# Shaping a nanobody against a phosphotransferase IIB component

How does a binder grip a surface that is partly greasy and partly polar? This site, on the N-acetylgalactosamine-specific IIB component of the phosphotransferase system (PTS), combines a largely nonpolar helix with loops bearing charged and amide groups. Covering nonpolar surface is generally favorable, but burying a polar group costs energy unless something replaces its bonds to water.

Target sequence: MTQPNIVWTRIDERLLHGQIRITWGKHTEANLILVANDDAAEGPNAAFMQAGMKASAGGEYAVRFFSIQKTIDVIHKASPQQKVFILCNNPTDVARLVDGGVPITHCNVGNMHFHEGKRQIAKTVSVDQEDLEAFHRMVGRGVTCTVQNTPDQTPVNVIELAASA

Starting nanobody: EVQLVESGGGLVKPGGSLRLSCAASGFTLSDYTIAWFRQAPGKEREFVSAILLGNEIVYVDSVKGRFTISRDNAKNSLYLQMNSLRAEDTAVYYCAAAPYNPSSWRDLEYWGQGTLVTVSS

Structure prediction before any mutation:
Amino acid sequence: MTQPNIVWTRIDERLLHGQIRITWGKHTEANLILVANDDAAEGPNAAFMQAGMKASAGGEYAVRFFSIQKTIDVIHKASPQQKVFILCNNPTDVARLVDGGVPITHCNVGNMHFHEGKRQIAKTVSVDQEDLEAFHRMVGRGVTCTVQNTPDQTPVNVIELAASA
Amino acid sequence: EVQLVESGGGLVKPGGSLRLSCAASGFTLSDYTIAWFRQAPGKEREFVSAILLGNEIVYVDSVKGRFTISRDNAKNSLYLQMNSLRAEDTAVYYCAAAPYNPSSWRDLEYWGQGTLVTVSS
Repeated sequence: MTQPNIVWTRIDERLLHGQIRITWGKHTEANLILVANDDAAEGPNAAFMQAGMKASAGGEYAVRFFSIQKTIDVIHKASPQQKVFILCNNPTDVARLVDGGVPITHCNVGNMHFHEGKRQIAKTVSVDQEDLEAFHRMVGRGVTCTVQNTPDQTPVNVIELAASA
Repeated sequence: EVQLVESGGGLVKPGGSLRLSCAASGFTLSDYTIAWFRQAPGKEREFVSAILLGNEIVYVDSVKGRFTISRDNAKNSLYLQMNSLRAEDTAVYYCAAAPYNPSSWRDLEYWGQGTLVTVSS
């Protein structure tokens, strides 16, 4: 059976912004950006979120907005020519994709902003207990989870980073 | 200092019209994503309409064909013409701005104090 060509999977609390277009989009050679996010696909502010993210993509990429469940349902229908870049804004949603059978092997942790109740483990990454449980679920399924904000940085294992922080 | 000040709210009967204004000071409005949001009592704040960087105009489906967003760069002001008003349009209306195209309403940096629109018999 042919698996979908998922070239990158990233957690970024801002989802699709201009730095993704300029750096990660080019680095991964993606031609389709899939924003997998329930609020962006179906929420009360979806129209605003989608328009803002499409504008940030600058017309350089095909962009799709799916709920997590719809992503699970349709990802295996992707054509071999689609080089899919998946964006989620939290690790729980990536874990939902993995549990649903989306063939993710590596999860890039980019931006997870500090909020009350989270602790900082890297310059751009803060986590709470729910986040850590999601990372452990992904690792238990064989997914490598690494902090790397830009392509030129050395990736660092998120579980190891959280243990030493 | 950046300020956004809404005006033009009031009481109107169903089917009526109102024109909201948002005067911006401390920045050039055309360099920003600018938007209207609304919040009804007991509900979450919801998107109404925006003018993005690059001048794309966006509406939530429930207001398409009834509301028109516009900007007057000379007056540094944002407007919302609201026609065919319905009871469900009753809310406090806010204007908001950011110097980029945000992916979430939580990323909007500047908010006005709001203006109340009541649609009632």

All structures and outcomes here come from computational prediction, with no experimental measurement behind them. Residues are numbered sequentially along each chain, not by an antibody scheme.

Initially, binder Phe37, Phe47, Ala50, Pro102 and Leu108 surround target Phe48, while the binding loops CDR2 and CDR3 also meet nearby residues. Each round mutates the current lead, the best nanobody so far.

## Round 1: S103P and S104M

For S103P with S104M, both in CDR3, the model expects binding to fall. Binder Ser103 hydrogen-bonds to the backbone of target Arg14 and rests against target Met53. Proline, which has no hydrogen-bond donor, keeps only the packing. Binder Met104 gains contact with target Met49, but binder Asn101 loses target Ala55. The missing bond is a plausible cause, though the two mutations are not separated.

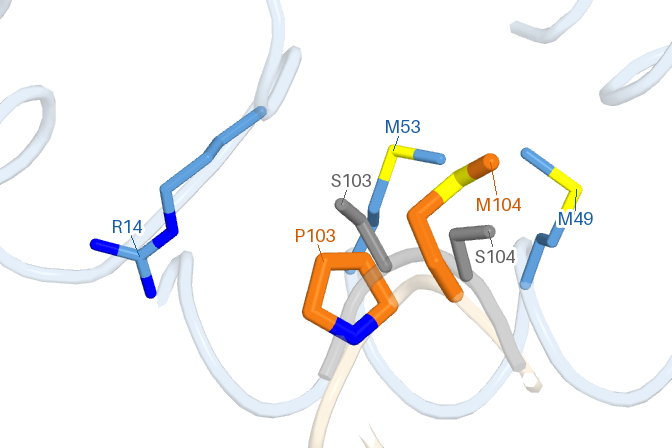
S103P and S104M beside target Arg14, Met49 and Met53, with old side chains gray, new ones orange and target residues blue. These views use one predicted model apiece and draw its polar contacts as dashes; the discussion ignores those that don't recur across predictions.

## Round 2: S104K and W105Y

Note that S104K with W105Y is expected to weaken the complex greatly. Binder Trp105 lies against target Asn45, whereas the smaller tyrosine only grazes target Asn45 and Phe48. Binder Lys104 brushes target Glu13, Phe48 and Met49 without forming a salt bridge. Lost packing and an unpaired charge may both contribute.

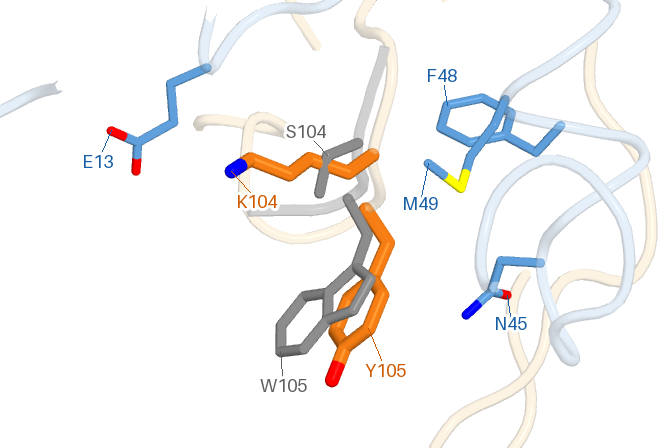
S104K and W105Y with target Glu13, Asn45, Phe48 and Met49.

## Round 3: S104F and L108M

With S104F and L108M, the modelled complex seems more loosely bound. Binder Phe104 settles against target Met49, which serine scarcely reaches, and binder Met108 retains leucine's contact with target Phe48. These contacts do not explain the decline.

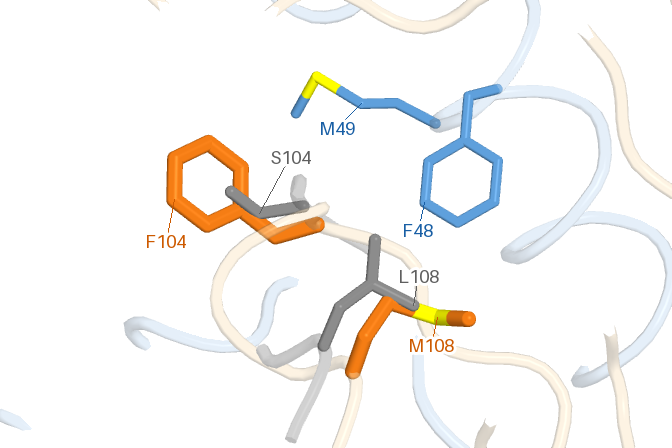
S104F and L108M with target Phe48 and Met49.

## Round 4: S103Y

For S103Y, the model expects binding to fall sharply. The tyrosine lies against target Arg14 and His17, giving up serine's backbone hydrogen bond and its contact with target Met53. Extra aromatic surface appears a poor substitute for a small, well-placed hydroxyl.

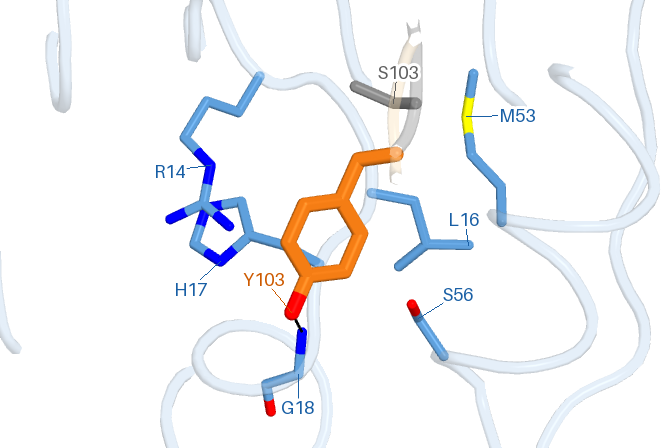
S103Y with target residues including Arg14, His17 and Met53.

## Round 5: S103V

S103V is expected to weaken the complex with the target. Valine preserves the contact with target Met53, but its side chain cannot hydrogen-bond to the backbone of target Arg14. Because the packing survives, this is cleaner evidence that the bond itself matters.

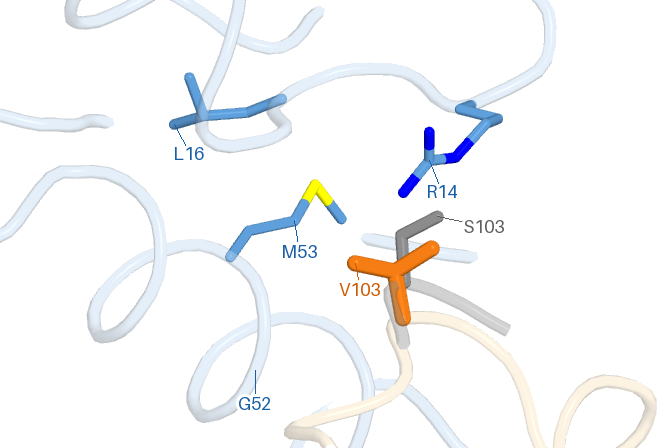
S103V with target Arg14, Leu16, Gly52 and Met53.

## Round 6: V58W

With V58W, the predicted complex seems far more loosely bound. Binder Val58, in CDR2, sits against Ala47 and Ala51 of the target helix. Alanines allow a close approach, so tryptophan may be too large here. Its placement is unreliable in the model, however, which leaves that explanation tentative.

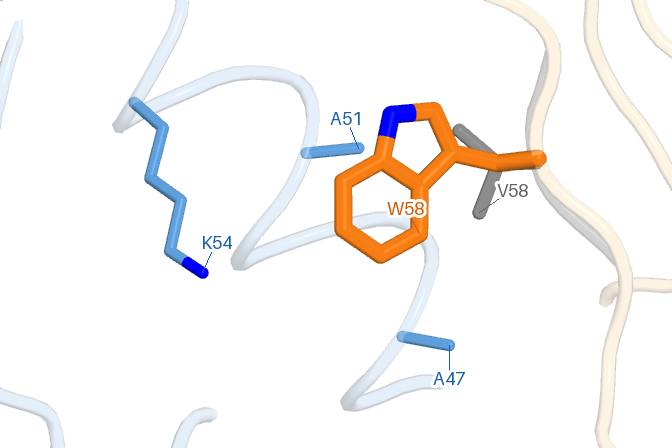
V58W with target Ala47, Ala51 and Lys54.

## Round 7: A98S

For A98S, the model expects binding to fall. Neither alanine nor serine at this position near the base of CDR3 touches the target consistently, so contacts offer no explanation. The starting nanobody remains the current lead.

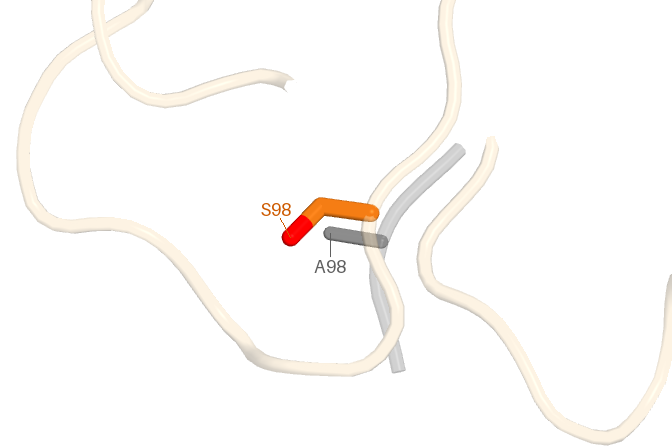
A98S, with no target residue near enough to be drawn.

## Round 8: D107F

Note that D107F is expected to strengthen the complex. Binder Asp107, in CDR3, has no persistent target partner, whereas phenylalanine rests against target Glu13 and Arg14. Charged residues also offer packing surface, including their methylene groups, and the ring may exploit this. Removing a negative charge near target Glu13 could also help. D107F is carried forward into the current lead.

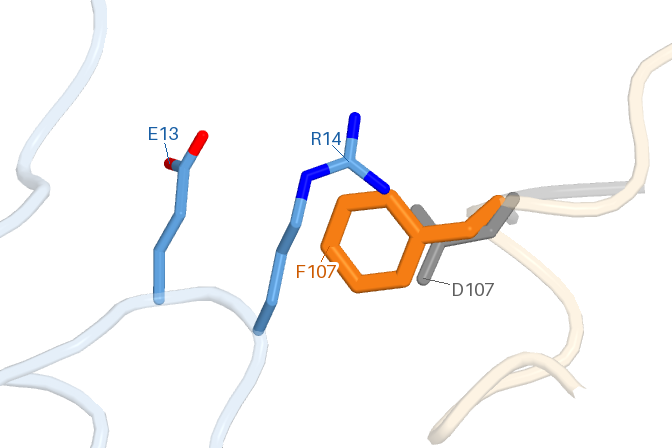
D107F with target Glu13 and Arg14.

## Round 9: L52M

With L52M, the modelled complex seems about as tightly bound as before. Binder Leu52, in CDR2, contacts target Ala51, and methionine reaches target Phe48 as well. The cost of ordering a more flexible side chain may offset that addition. The current lead keeps leucine.

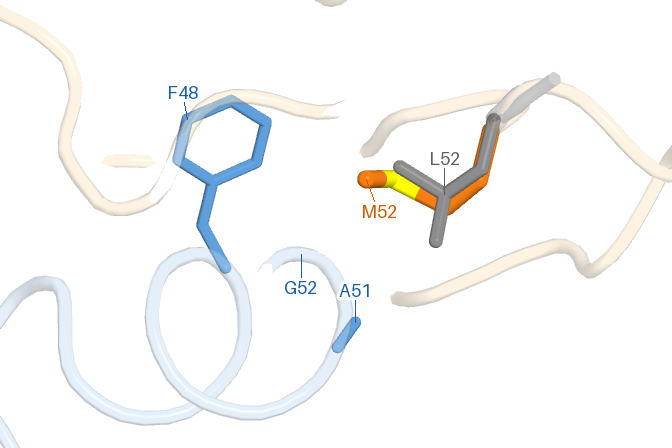
L52M with target Phe48, Ala51 and Gly52.

## Round 10: S103M and W105Y

For S103M with W105Y, the model expects binding to fall steeply. Binder Met103 spreads across target Arg14, His17 and Met53 but forfeits the backbone hydrogen bond. Binder Tyr105 only skims target Asn45 and Phe48, and binder Asn101 loses target Ala55. Both mutations repeat contact losses seen earlier, so either could be responsible.

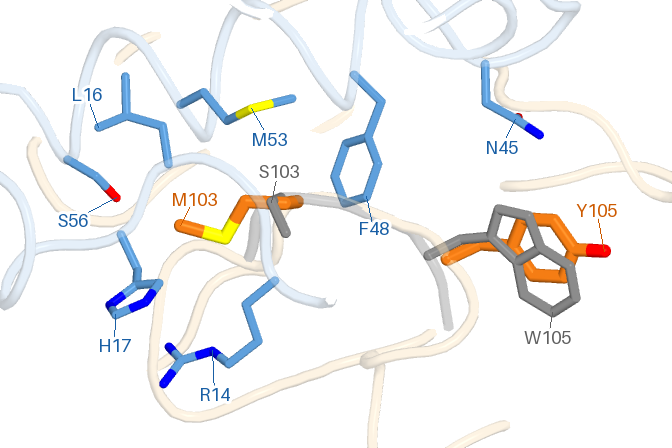
S103M and W105Y with target residues including Arg14, His17, Asn45, Phe48 and Met53.

## Round 11: S103F

S103F is expected to weaken the complex severely. Phenylalanine touches target Arg14 and Met53 without replacing serine's hydrogen bond. Binder Asn101 also separates from target Gly52, and binder Phe107 from target Glu13, suggesting that bulk here displaces other parts of CDR3.

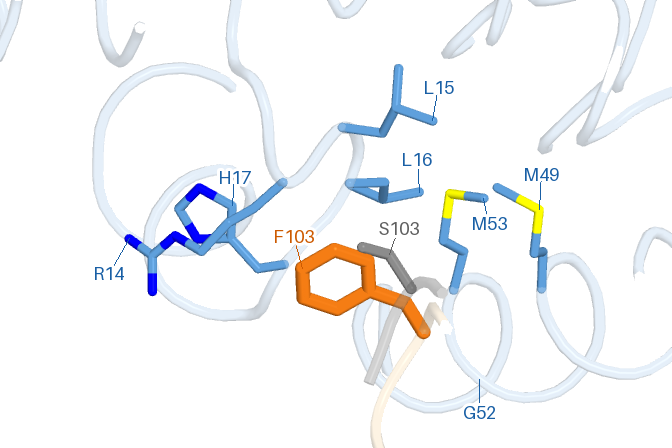
S103F with target residues including Arg14, Gly52 and Met53.

## Round 12: Y100F and P102D

With Y100F and P102D in CDR3, the predicted complex seems much more loosely bound. Binder Phe100 loses tyrosine's faint contact with target Arg14. Binder Asp102 trades proline's packing against target Phe48 for contact and a salt bridge with target Arg14.

Elsewhere, binder Thr33 and Ser103 gain target Phe48 and Met49, respectively, and binder Arg106 forms a salt bridge with target Asp39. Yet binder Ser103 loses its hydrogen bond, and binder Asn101 leaves target Gly52. Salt bridges carry a desolvation cost, and these apparently cannot repay what is lost.

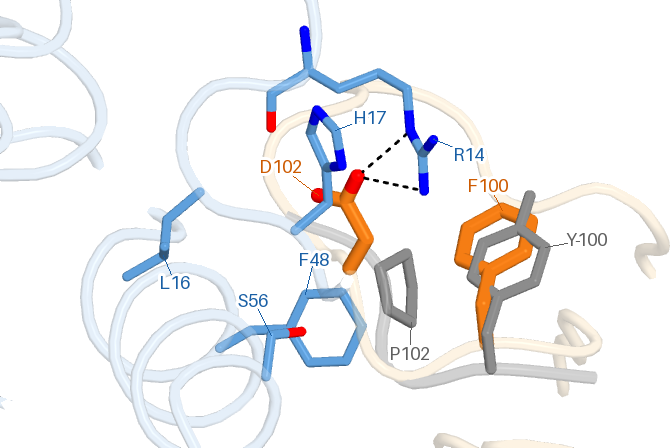
Y100F and P102D with target residues including Arg14 and Phe48.

## Round 13: N101I and W105E

For N101I with W105E, the model expects binding to rise. Binder Ile101 covers target Gly52 and Ala55 as asparagine does, but a hydrocarbon side chain probably suits this small nonpolar patch better. Binder Glu105 keeps the packing against target Asn45, adds a hydrogen bond to it and contacts target Phe48. A carboxylate is a natural acceptor for an amide donor. Binder Ser104 also closes onto target Met49.

Neither mutation is tested alone, so the credit belongs to the pair. Both join D107F in the current lead.

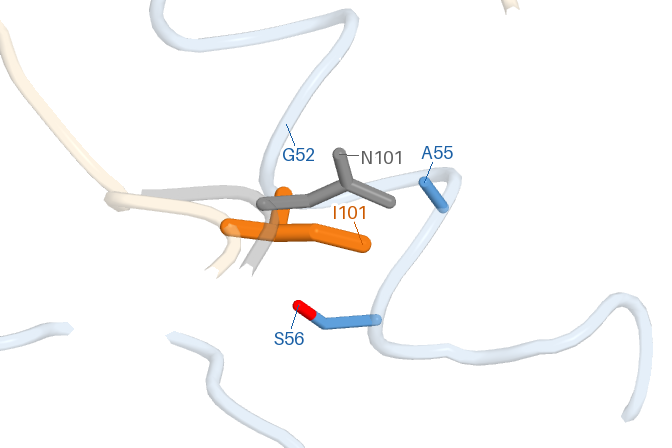
N101I with target Gly52, Ala55 and Ser56.

## Round 14: S103W and E105Y

Note that S103W with E105Y is expected to weaken the complex greatly. Binder Trp103 touches target Arg14 and binder Tyr105 touches target Asn45, but both hydrogen bonds disappear, along with the contact to target Met53. Binder Ser104 loses target Met49, and binder Phe107 loses target Glu13 and Arg14. The two large rings may prevent the loop from seating.

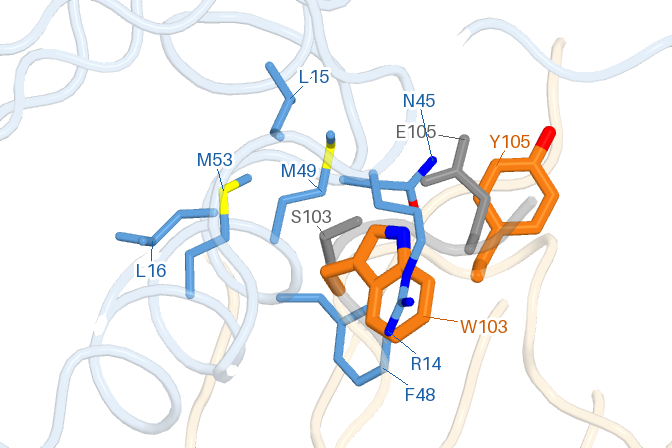
S103W and E105Y with target residues including Arg14, Asn45, Met49 and Met53.

## Round 15: R106K

With R106K, the modelled complex seems about as tightly bound as the current lead. Binder Arg106 only grazes target Asn89, and lysine keeps the charge with no lasting contact. This CDR3 position appears peripheral, and arginine stays.

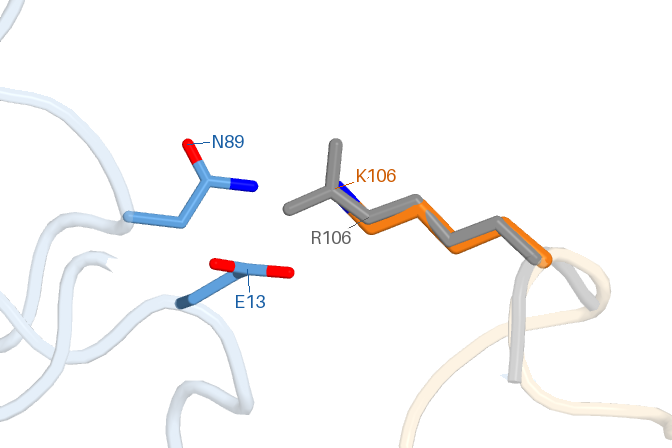
R106K with target Glu13 and Asn89.

## What this target wants from a binder

The best design carries N101I, W105E and D107F. It is predicted to bind far better than the starting nanobody, with a confidently modelled interface.

Final sequence: EVQLVESGGGLVKPGGSLRLSCAASGFTLSDYTIAWFRQAPGKEREFVSAILLGNEIVYVDSVKGRFTISRDNAKNSLYLQMNSLRAEDTAVYYCAAAPYIPSSERFLEYWGQGTLVTVSS

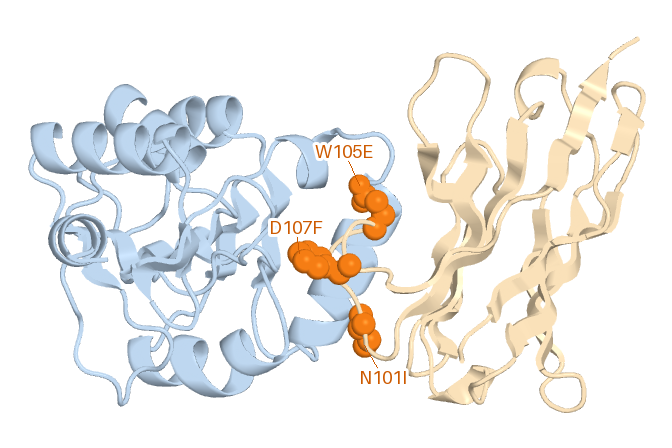
The final complex, with the target pale blue, the binder pale orange and side chains that differ from the start as orange spheres.

Along the target helix, the predictions favor a close nonpolar fit. Binder Phe37, Phe47, Ala50, Pro102 and Leu108 enclose target Phe48, binder Leu52 and Val58 cover target Ala51, and binder Ile101 meets target Gly52 and Ala55.

At the target loops, they favor well-placed hydrogen bonds: from the small binder Ser103 to the backbone of target Arg14, and between binder Glu105 and target Asn45, which also shares a backbone hydrogen bond with binder Phe47. Support for binder Ile101 and Glu105 applies to the pair. At binder position 107, an aromatic ring against target Glu13 and Arg14 is preferred to aspartate.

The predictions disfavor replacing binder Ser103, especially with something bulky, and placing tryptophan at binder position 58 or serine at 98. Designs with binder Tyr105, Asp102 or a larger residue at 104 also fare poorly, though these appear only alongside other mutations. Above all, the predictions favor adding contacts while keeping the existing hydrogen bonds intact.